An aspartate on a strand of large ribosomal subunit protein bL21, from Chlorobium chlorochromatii, stands out at this site: in the starting model, two basic side chains of an antibody Fv reach it at once. Around it lie exposed aliphatic residues mixed with glutamines, glutamates and lysines. Nothing here is measured at the bench; structures and outcomes alike are computed predictions.

Target sequence: MQALITISDKQYLVKQGDKLFVPRQQAAIGDKLTIASLAQIDGANTTLQNSNSVQAVVLEHVKDEKVIVFKKKRRKRYQSRNGHRQQMTHIEVLSL

Starting Fv: VH: QVQLQESGPGLVKPSQTLSLTCSFSGFSLTTVSMAVGWIRQPSGKGLEWLAYIYYSDRKKYNPSLKSRLTISKDTSKNQVSLKITSVTAADTAVYFCARVYVGIFEYWGQGTLVTVSS VL: DIQMTQSTSSLSASVGDRVTITCRASQRIDNLLAWYQQKPGKAVKLLIYYASTLESGVPSRFSGSGSGTDYTLTISSLQQEDFATYFCQQFLYSPPTFGQGTKLEIK

Modelled complex:
Amino acid sequence: MQALITISDKQYLVKQGDKLFVPRQQAAIGDKLTIASLAQIDGANTTLQNSNSVQAVVLEHVKDEKVIVFKKKRRKRYQSRNGHRQQMTHIEVLSL
Amino acid sequence: QVQLQESGPGLVKPSQTLSLTCSFSGFSLTTVSMAVGWIRQPSGKGLEWLAYIYYSDRKKYNPSLKSRLTISKDTSKNQVSLKITSVTAADTAVYFCARVYVGIFEYWGQGTLVTVSS
Amino acid sequence: DIQMTQSTSSLSASVGDRVTITCRASQRIDNLLAWYQQKPGKAVKLLIYYASTLESGVPSRFSGSGSGTDYTLTISSLQQEDFATYFCQQFLYSPPTFGQGTKLEIK
């Protein structure tokens, strides 16, 4: 069984045990997150607008990578690596 | 393989501080999703969770005991310690440490009996 | 705090019996429930997590089921080594809490 969820305006198709990096969440390491599902998919069956929740746990918070910004200017290229680190949260899906 | 072993004083006098050490092998507390926890069991009674400590040094305590509990770790020695202040006879129990993943107590030590008695 | 209730504190059974141990949570726990086995003088053993997932190395005669607030541990054909005390534990809400245990004894 899978669920379609939204975290910080991004959609994810998840199943129990999935680990994913999402935009930084306010919860602390070890805290449970309750995330509303948009749809559940069980084989060929899809249920929309259900009241079910996905339970997840915060595993860590990271600055995952420096964002390489390729700024296009009329005159020349340049890159800025240090100003745009993405803050991410590593989560694991516990139940759907 | 994963092993945990508790050590403690055996006997503690009332009002003193109980100190426990969990030594573990087969894993390191460097996996960010893992914790080590303490659970106790008074004779003939159920299990009571006391505390967790995570690799990140985040700590969680049983709210009913929080004012008396301190958990700490020494990652280089693969050790986790628990202190319980101001002990009474109600603190007499077998004390277990366990590896914890997402709130599941995966592997337990064999336990160490602590008796609080004059 | 979530209270976990095992209404049966002691259960007598014979080798070969099918045994069911029940556990009730004071509110819904979304299948975030584990079962443990405790024998005197031995480390506590995880049997089942996520209500129904069998831990590696646990015999297939053990199974878990349930949803919402009501959960069961089943031993399909009791063996001599299964005489022990069994605890349920919820891990959705902090603090994690345990049932009082069900002691399985030889009839």

HC and LC mark the binder's heavy and light chains, each numbered sequentially rather than by an antibody scheme. Every mutant is made from the incumbent, the best design so far, and compared with it.

The first mutant carries HC Y101K in CDR-H3, where the tyrosine lies against target Glu92 and hydrogen-bonds to it. With Y101K, the predicted affinity of the binder for the target rises. The lysine finds no steady partner, but HC Val32 gains contact with target Leu59, and HC Tyr55 with target Ile29. The benefit may come from these neighbouring loops settling closer. This mutant becomes the incumbent.

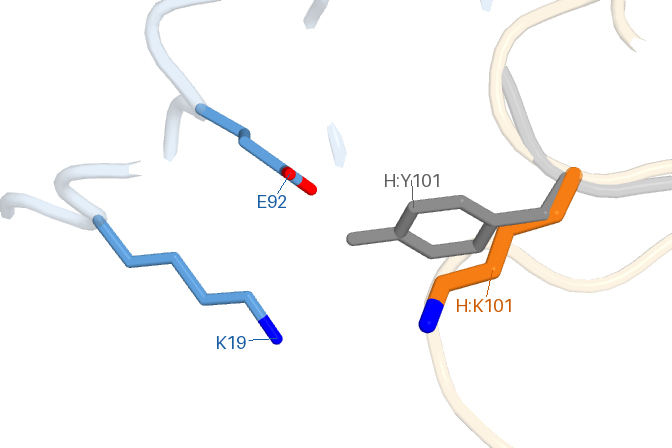
HC Y101K beside target Lys19 and Glu92, with the old side chain gray, the new one orange and target residues blue. Throughout, dashed lines are the polar contacts of just the one model drawn; the text goes by what most predictions agree on, which may be fewer bonds.

Next come HC Y55R and LC L92K together. HC Tyr55 in CDR-H2 rests on target Ile29 and hydrogen-bonds to the Leu59 backbone, while LC Leu92 in CDR-L3 touches target Lys32 and Gln55. As for this pair, the binder ends up binding far worse in the prediction. No reliable pose emerges. A lysine beside target Lys32 could be repelled, but the two replacements cannot be judged separately.

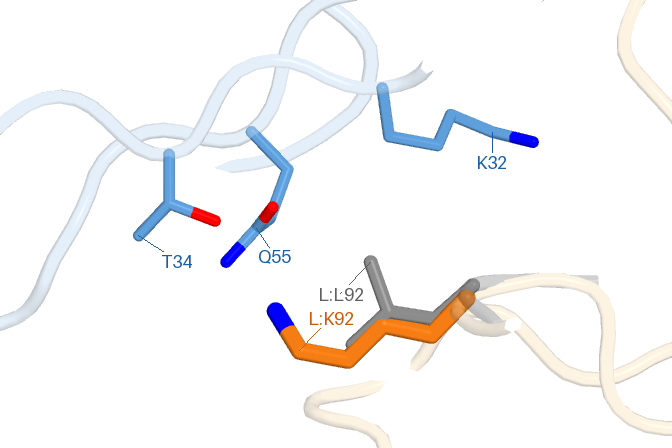
LC L92K, overlaid on the earlier pose, with target Lys32, Thr34 and Gln55.

LC L92Y alone puts an aromatic ring where the leucine meets target Lys32 and Gln55. Flag on L92Y: large predicted affinity loss. The model cannot place the binder with confidence, so there are no new contacts to read. The ring is plausibly too bulky for the space leucine fills.

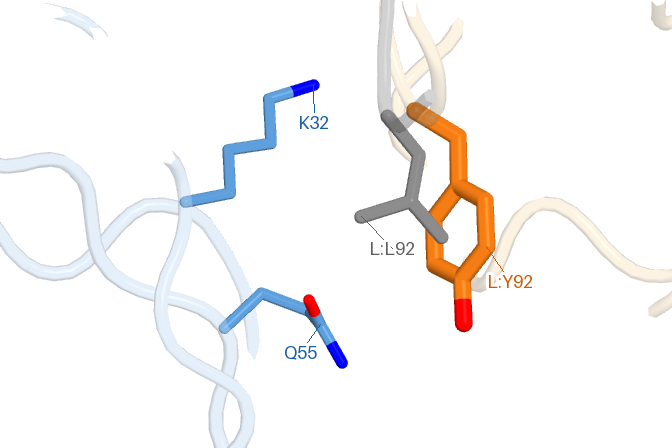
LC L92Y with target Lys32 and Gln55.

Another mutant combines HC R58H with LC L32F. HC Arg58 in CDR-H2 touches target Ala28, hydrogen-bonds to the Ile29 backbone and forms a salt bridge with Asp31. LC Leu32 in CDR-L1 lies against target Gln55, Leu94 and Ser95. With both replacements, modelled affinity falls sharply, and the pose becomes uncertain. A short, mostly neutral histidine would struggle to keep the salt bridge, and phenylalanine may crowd its neighbours; either could be responsible.

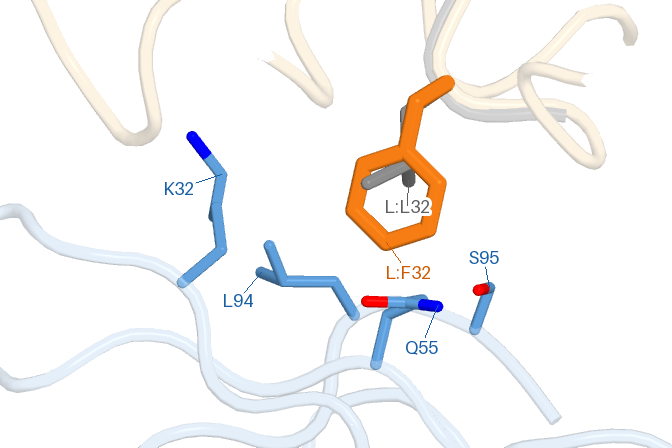
LC L32F, overlaid on the earlier pose, with target Lys32, Gln55, Leu94 and Ser95.

HC S33I enlarges a CDR-H1 serine that only grazes target Leu59. As for S33I, the binder is predicted to end up binding far worse. No dependable complex results. Although isoleucine is a natural chemical partner for leucine, there is probably no room here for a branched side chain.

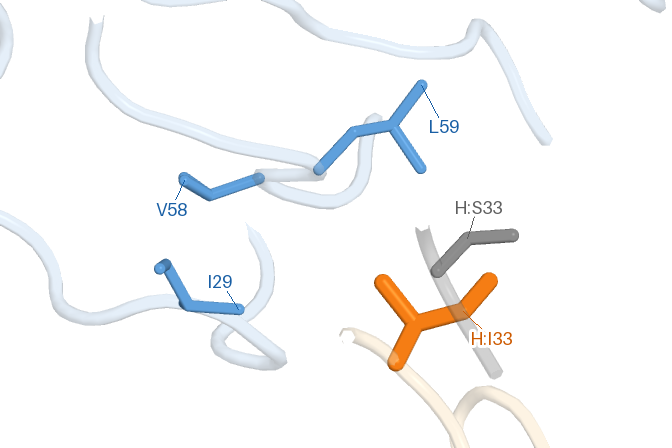
HC S33I with target Ile29, Val58 and Leu59.

LC D30G and LC L92F both alter the surroundings of target Gln55. LC Asp30 in CDR-L1 touches and hydrogen-bonds to that glutamine, and makes a backbone hydrogen bond to target Ser95. LC Leu92 contacts target Gln55 and Lys32. Flag on this pair: steep loss of computed affinity. The binder's placement is unresolved. Glycine removes a polar side chain and may loosen the loop, while phenylalanine adds bulk, but this mutant does not separate those effects.

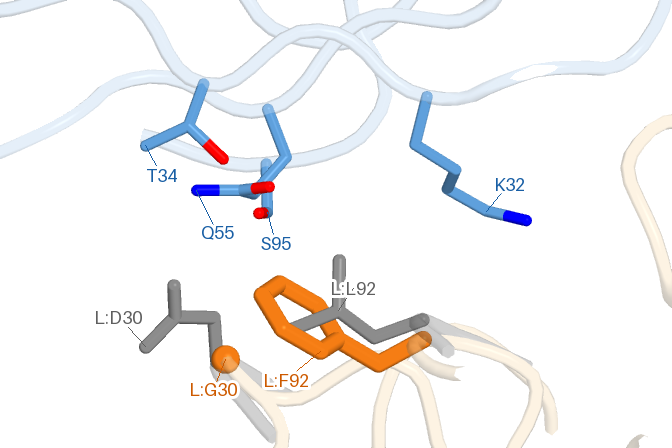
LC L92F and D30G with target Lys32, Thr34, Gln55 and Ser95.

HC V32A and HC Y54Q follow. The CDR-H1 valine sits against target Leu59 and Glu60, and the CDR-H2 tyrosine covers target Ile29 and Gly30. With these replacements, expected affinity drops a long way, leaving no trustworthy pose. Both reduce nonpolar surface, so poorer packing is a reasonable guess, with each one's share unknown.

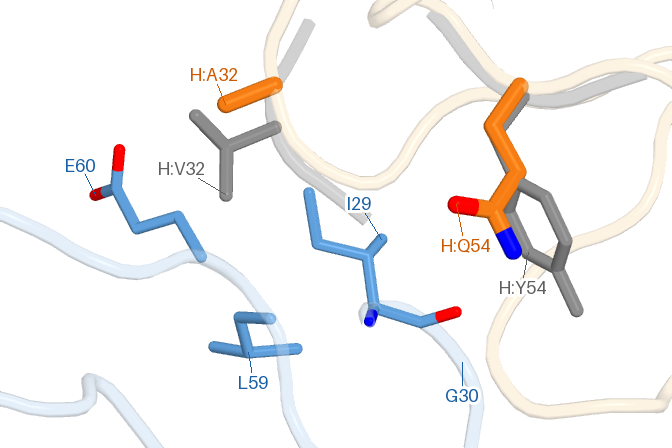
HC Y54Q and V32A, overlaid on the earlier pose, with target Ile29, Gly30, Leu59 and Glu60.

HC Y55I replaces only the tyrosine that spans target Ile29 and the Leu59 backbone. As for Y55I, the binder ends up with much weaker predicted binding. The model settles on no clear arrangement. Isoleucine is hydrophobic but lacks the ring's reach and the hydroxyl, which suggests that nonpolar character alone is not enough here.

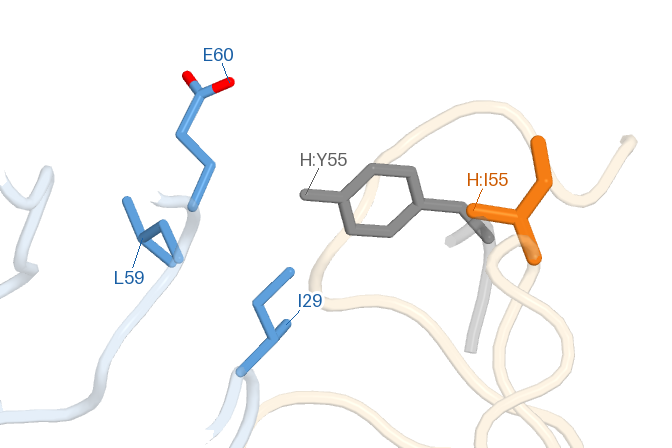
HC Y55I with target Ile29, Leu59 and Glu60.

LC Y50L is paired with LC L92I. LC Tyr50 in CDR-L2 leans on target Gln16 and Leu94, and LC Leu92 on target Lys32 and Gln55. Flag on the pair: predicted affinity loss. The binder takes a different pose, in which LC Leu50 meets target Ile41, and LC Ile92 touches target Lys10 and bonds backbone to backbone with Gln11. These contacts lie outside the original site, hinting that one or both replacements spoil the original fit.

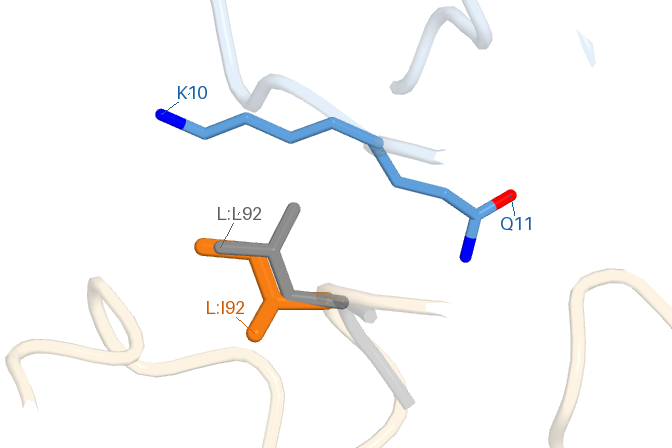
LC L92I with target Lys10 and Gln11, the old binder overlaid on the new pose.

LC L92F now appears alone, again replacing the leucine against target Lys32 and Gln55. With L92F, computed affinity falls steeply, and no convincing pose remains. Phenylalanine and tyrosine behave alike here, pointing to the ring rather than the hydroxyl as the problem. Since L92F is enough for a large loss, its earlier pairing says little about D30G.

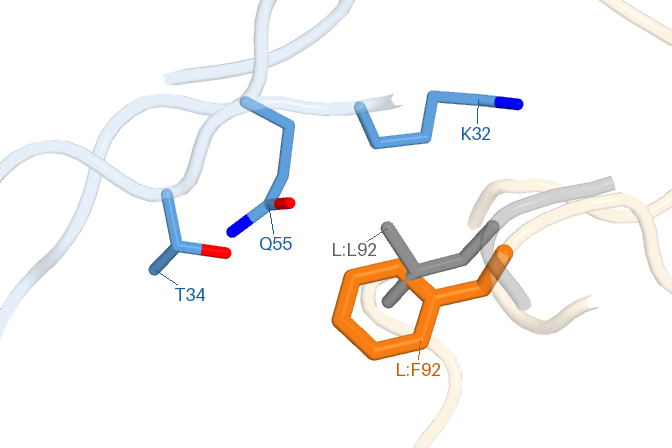
LC L92F with target Lys32, Thr34 and Gln55.

HC V102Y changes the CDR-H3 valine that nestles against target Val57 and Leu94. As for V102Y, the binder is expected to bind far worse. Its position on the target becomes indeterminate. That aliphatic patch probably accommodates a compact side chain more easily than a long, polar-tipped ring.

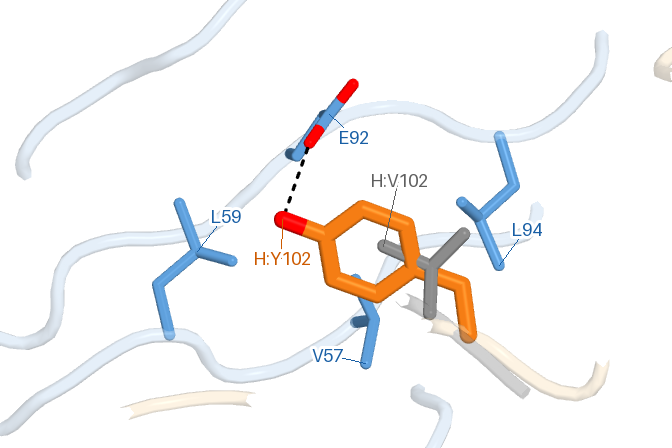
HC V102Y with target Val57, Leu59, Glu92 and Leu94.

LC Y50R puts a positive charge where the tyrosine contacts target Gln16 and Leu94. Flag on Y50R: large loss of modelled affinity. The prediction offers no firm pose. A flexible, charged side chain may be a poor substitute for a flat ring on this surface.

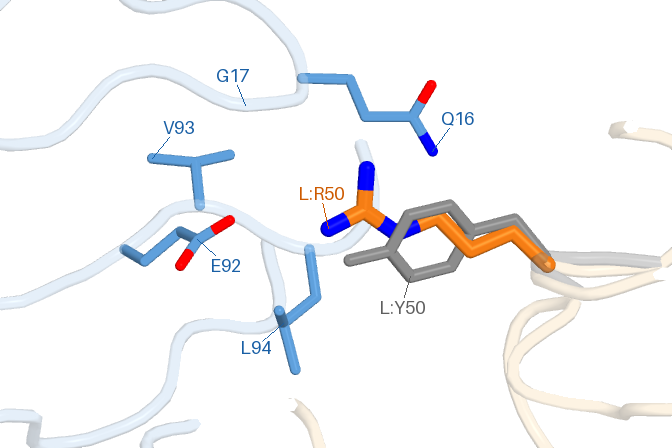
LC Y50R, overlaid on the earlier pose, with target Gln16, Glu92 and Leu94.

HC S33G removes the serine side chain that brushes target Leu59. With S33G, predicted affinity rises. Glycine makes the same marginal contact, so the contacts do not explain the gain. Taken with the isoleucine result, it suggests that this position benefits from minimal bulk or a freer backbone. The new incumbent carries HC Y101K and S33G.

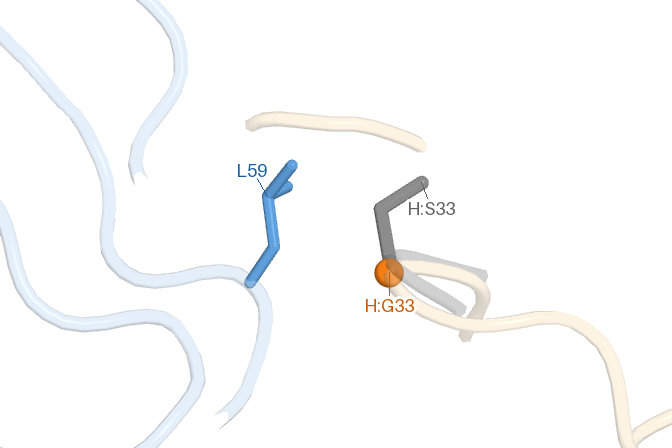
HC S33G with target Leu59.

HC K101Y restores the starting tyrosine, alongside LC F91Y in CDR-L3. HC Lys101 has no lasting target contact, and LC Phe91 hydrogen-bonds through its backbone to target Lys32. As for this pair, the binder ends up binding better in the model. HC Tyr101 regains its packing and hydrogen bond with target Glu92, and LC Tyr91 keeps the backbone bond. LC Leu32 and Tyr50 gain contact with target Ser95, while LC Asp30 loses its backbone bond to that serine and LC Tyr50 leaves target Leu94.

The restored Glu92 contact cannot simply take the credit, because lysine outranks tyrosine in the starting background. The gain could reflect F91Y, or a different fit for HC Tyr101 once HC Gly33 is present. Both replacements pass into the incumbent.

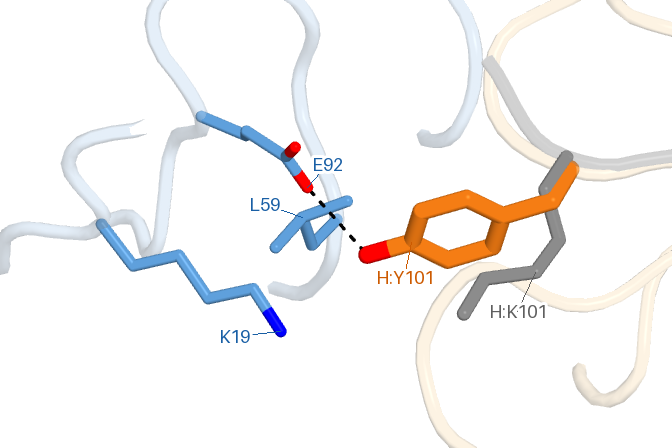
HC K101Y with target Lys19, Leu59 and Glu92.

HC Y55S comes with LC Y50R. HC Tyr55 still engages target Ile29 and the Leu59 backbone, and LC Tyr50 now touches target Gln16 and Ser95. With the two replacements, computed affinity falls. HC Ser55 makes no stable contact, and LC Arg50 keeps only Gln16. HC Arg58 gains packing against target Ile29 and LC Asp30 recovers its backbone bond to Ser95, apparently too little to offset the missing rings. The incumbent stays.

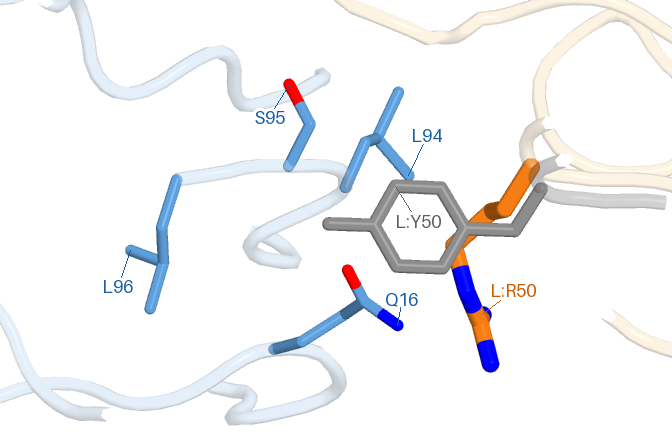
LC Y50R with target Gln16, Leu94, Ser95 and Leu96.

LC Y50I puts a branched aliphatic residue in place of the ring against target Gln16 and Ser95. Flag on Y50I: predicted affinity loss. Isoleucine retains only Gln16. LC Asp30 regains its backbone bond to target Ser95 and LC Leu92 reaches target Lys32, but LC Leu32 loses Ser95, and HC Lys60 in CDR-H2 loses its salt bridge with target Asp31. Changes in both chains suggest that the ring helps set the angle of the whole Fv.

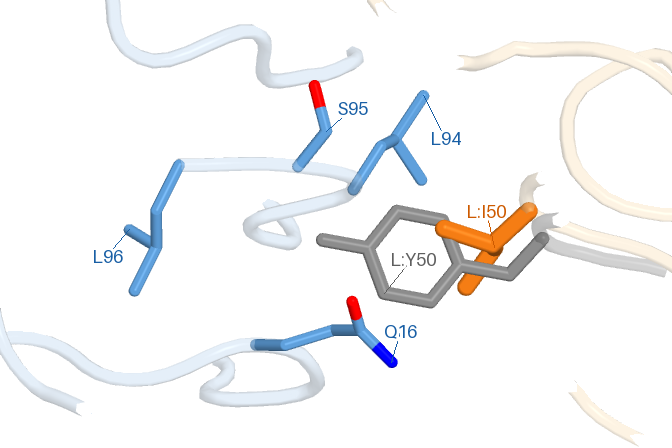
LC Y50I with target Gln16, Leu94, Ser95 and Leu96.

The best design overall is the incumbent formed by HC K101Y and LC F91Y. With HC position 101 back to tyrosine, it differs from the start only by HC S33G and LC F91Y. Its predicted binding is far better than that of the starting Fv, and its interface is modelled with moderate confidence.

Final Fv: VH: QVQLQESGPGLVKPSQTLSLTCSFSGFSLTTVGMAVGWIRQPSGKGLEWLAYIYYSDRKKYNPSLKSRLTISKDTSKNQVSLKITSVTAADTAVYFCARVYVGIFEYWGQGTLVTVSS VL: DIQMTQSTSSLSASVGDRVTITCRASQRIDNLLAWYQQKPGKAVKLLIYYASTLESGVPSRFSGSGSGTDYTLTISSLQQEDFATYFCQQYLYSPPTFGQGTKLEIK

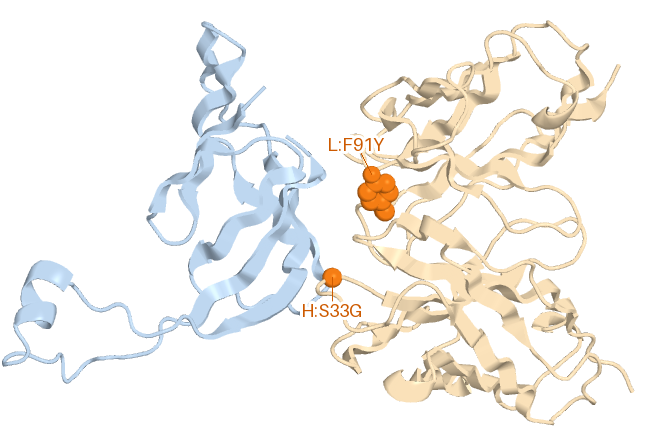
The whole final complex, with the target pale blue, the binder pale orange and side chains that differ from the start as orange spheres.

For this target, the predictions favor a CDR-H2 that combines rings with positive charge. HC Tyr54 and Tyr55 cover target Ile29, with Tyr55 also bonding to the Leu59 backbone, while HC Arg58 and Lys60 pair with target Asp31. Of these, only Tyr55 is tested alone. Compact aliphatic side chains suit the other packing positions: HC Val102 on target Val57 and Leu94, LC Leu92 on target Gln55 and, on evidence from paired replacements only, HC Val32 and LC Leu32.

The predictions also favor glycine at HC 33 and tyrosine at LC 50, with LC Asp30 supplying a hydrogen bond to target Gln55. HC Tyr101 and LC Tyr91 are supported as a combination. They disfavor aromatic bulk at LC 92 or HC 102, a branched side chain at HC 33, and trading the tyrosines at HC 55 or LC 50 for aliphatic or basic residues.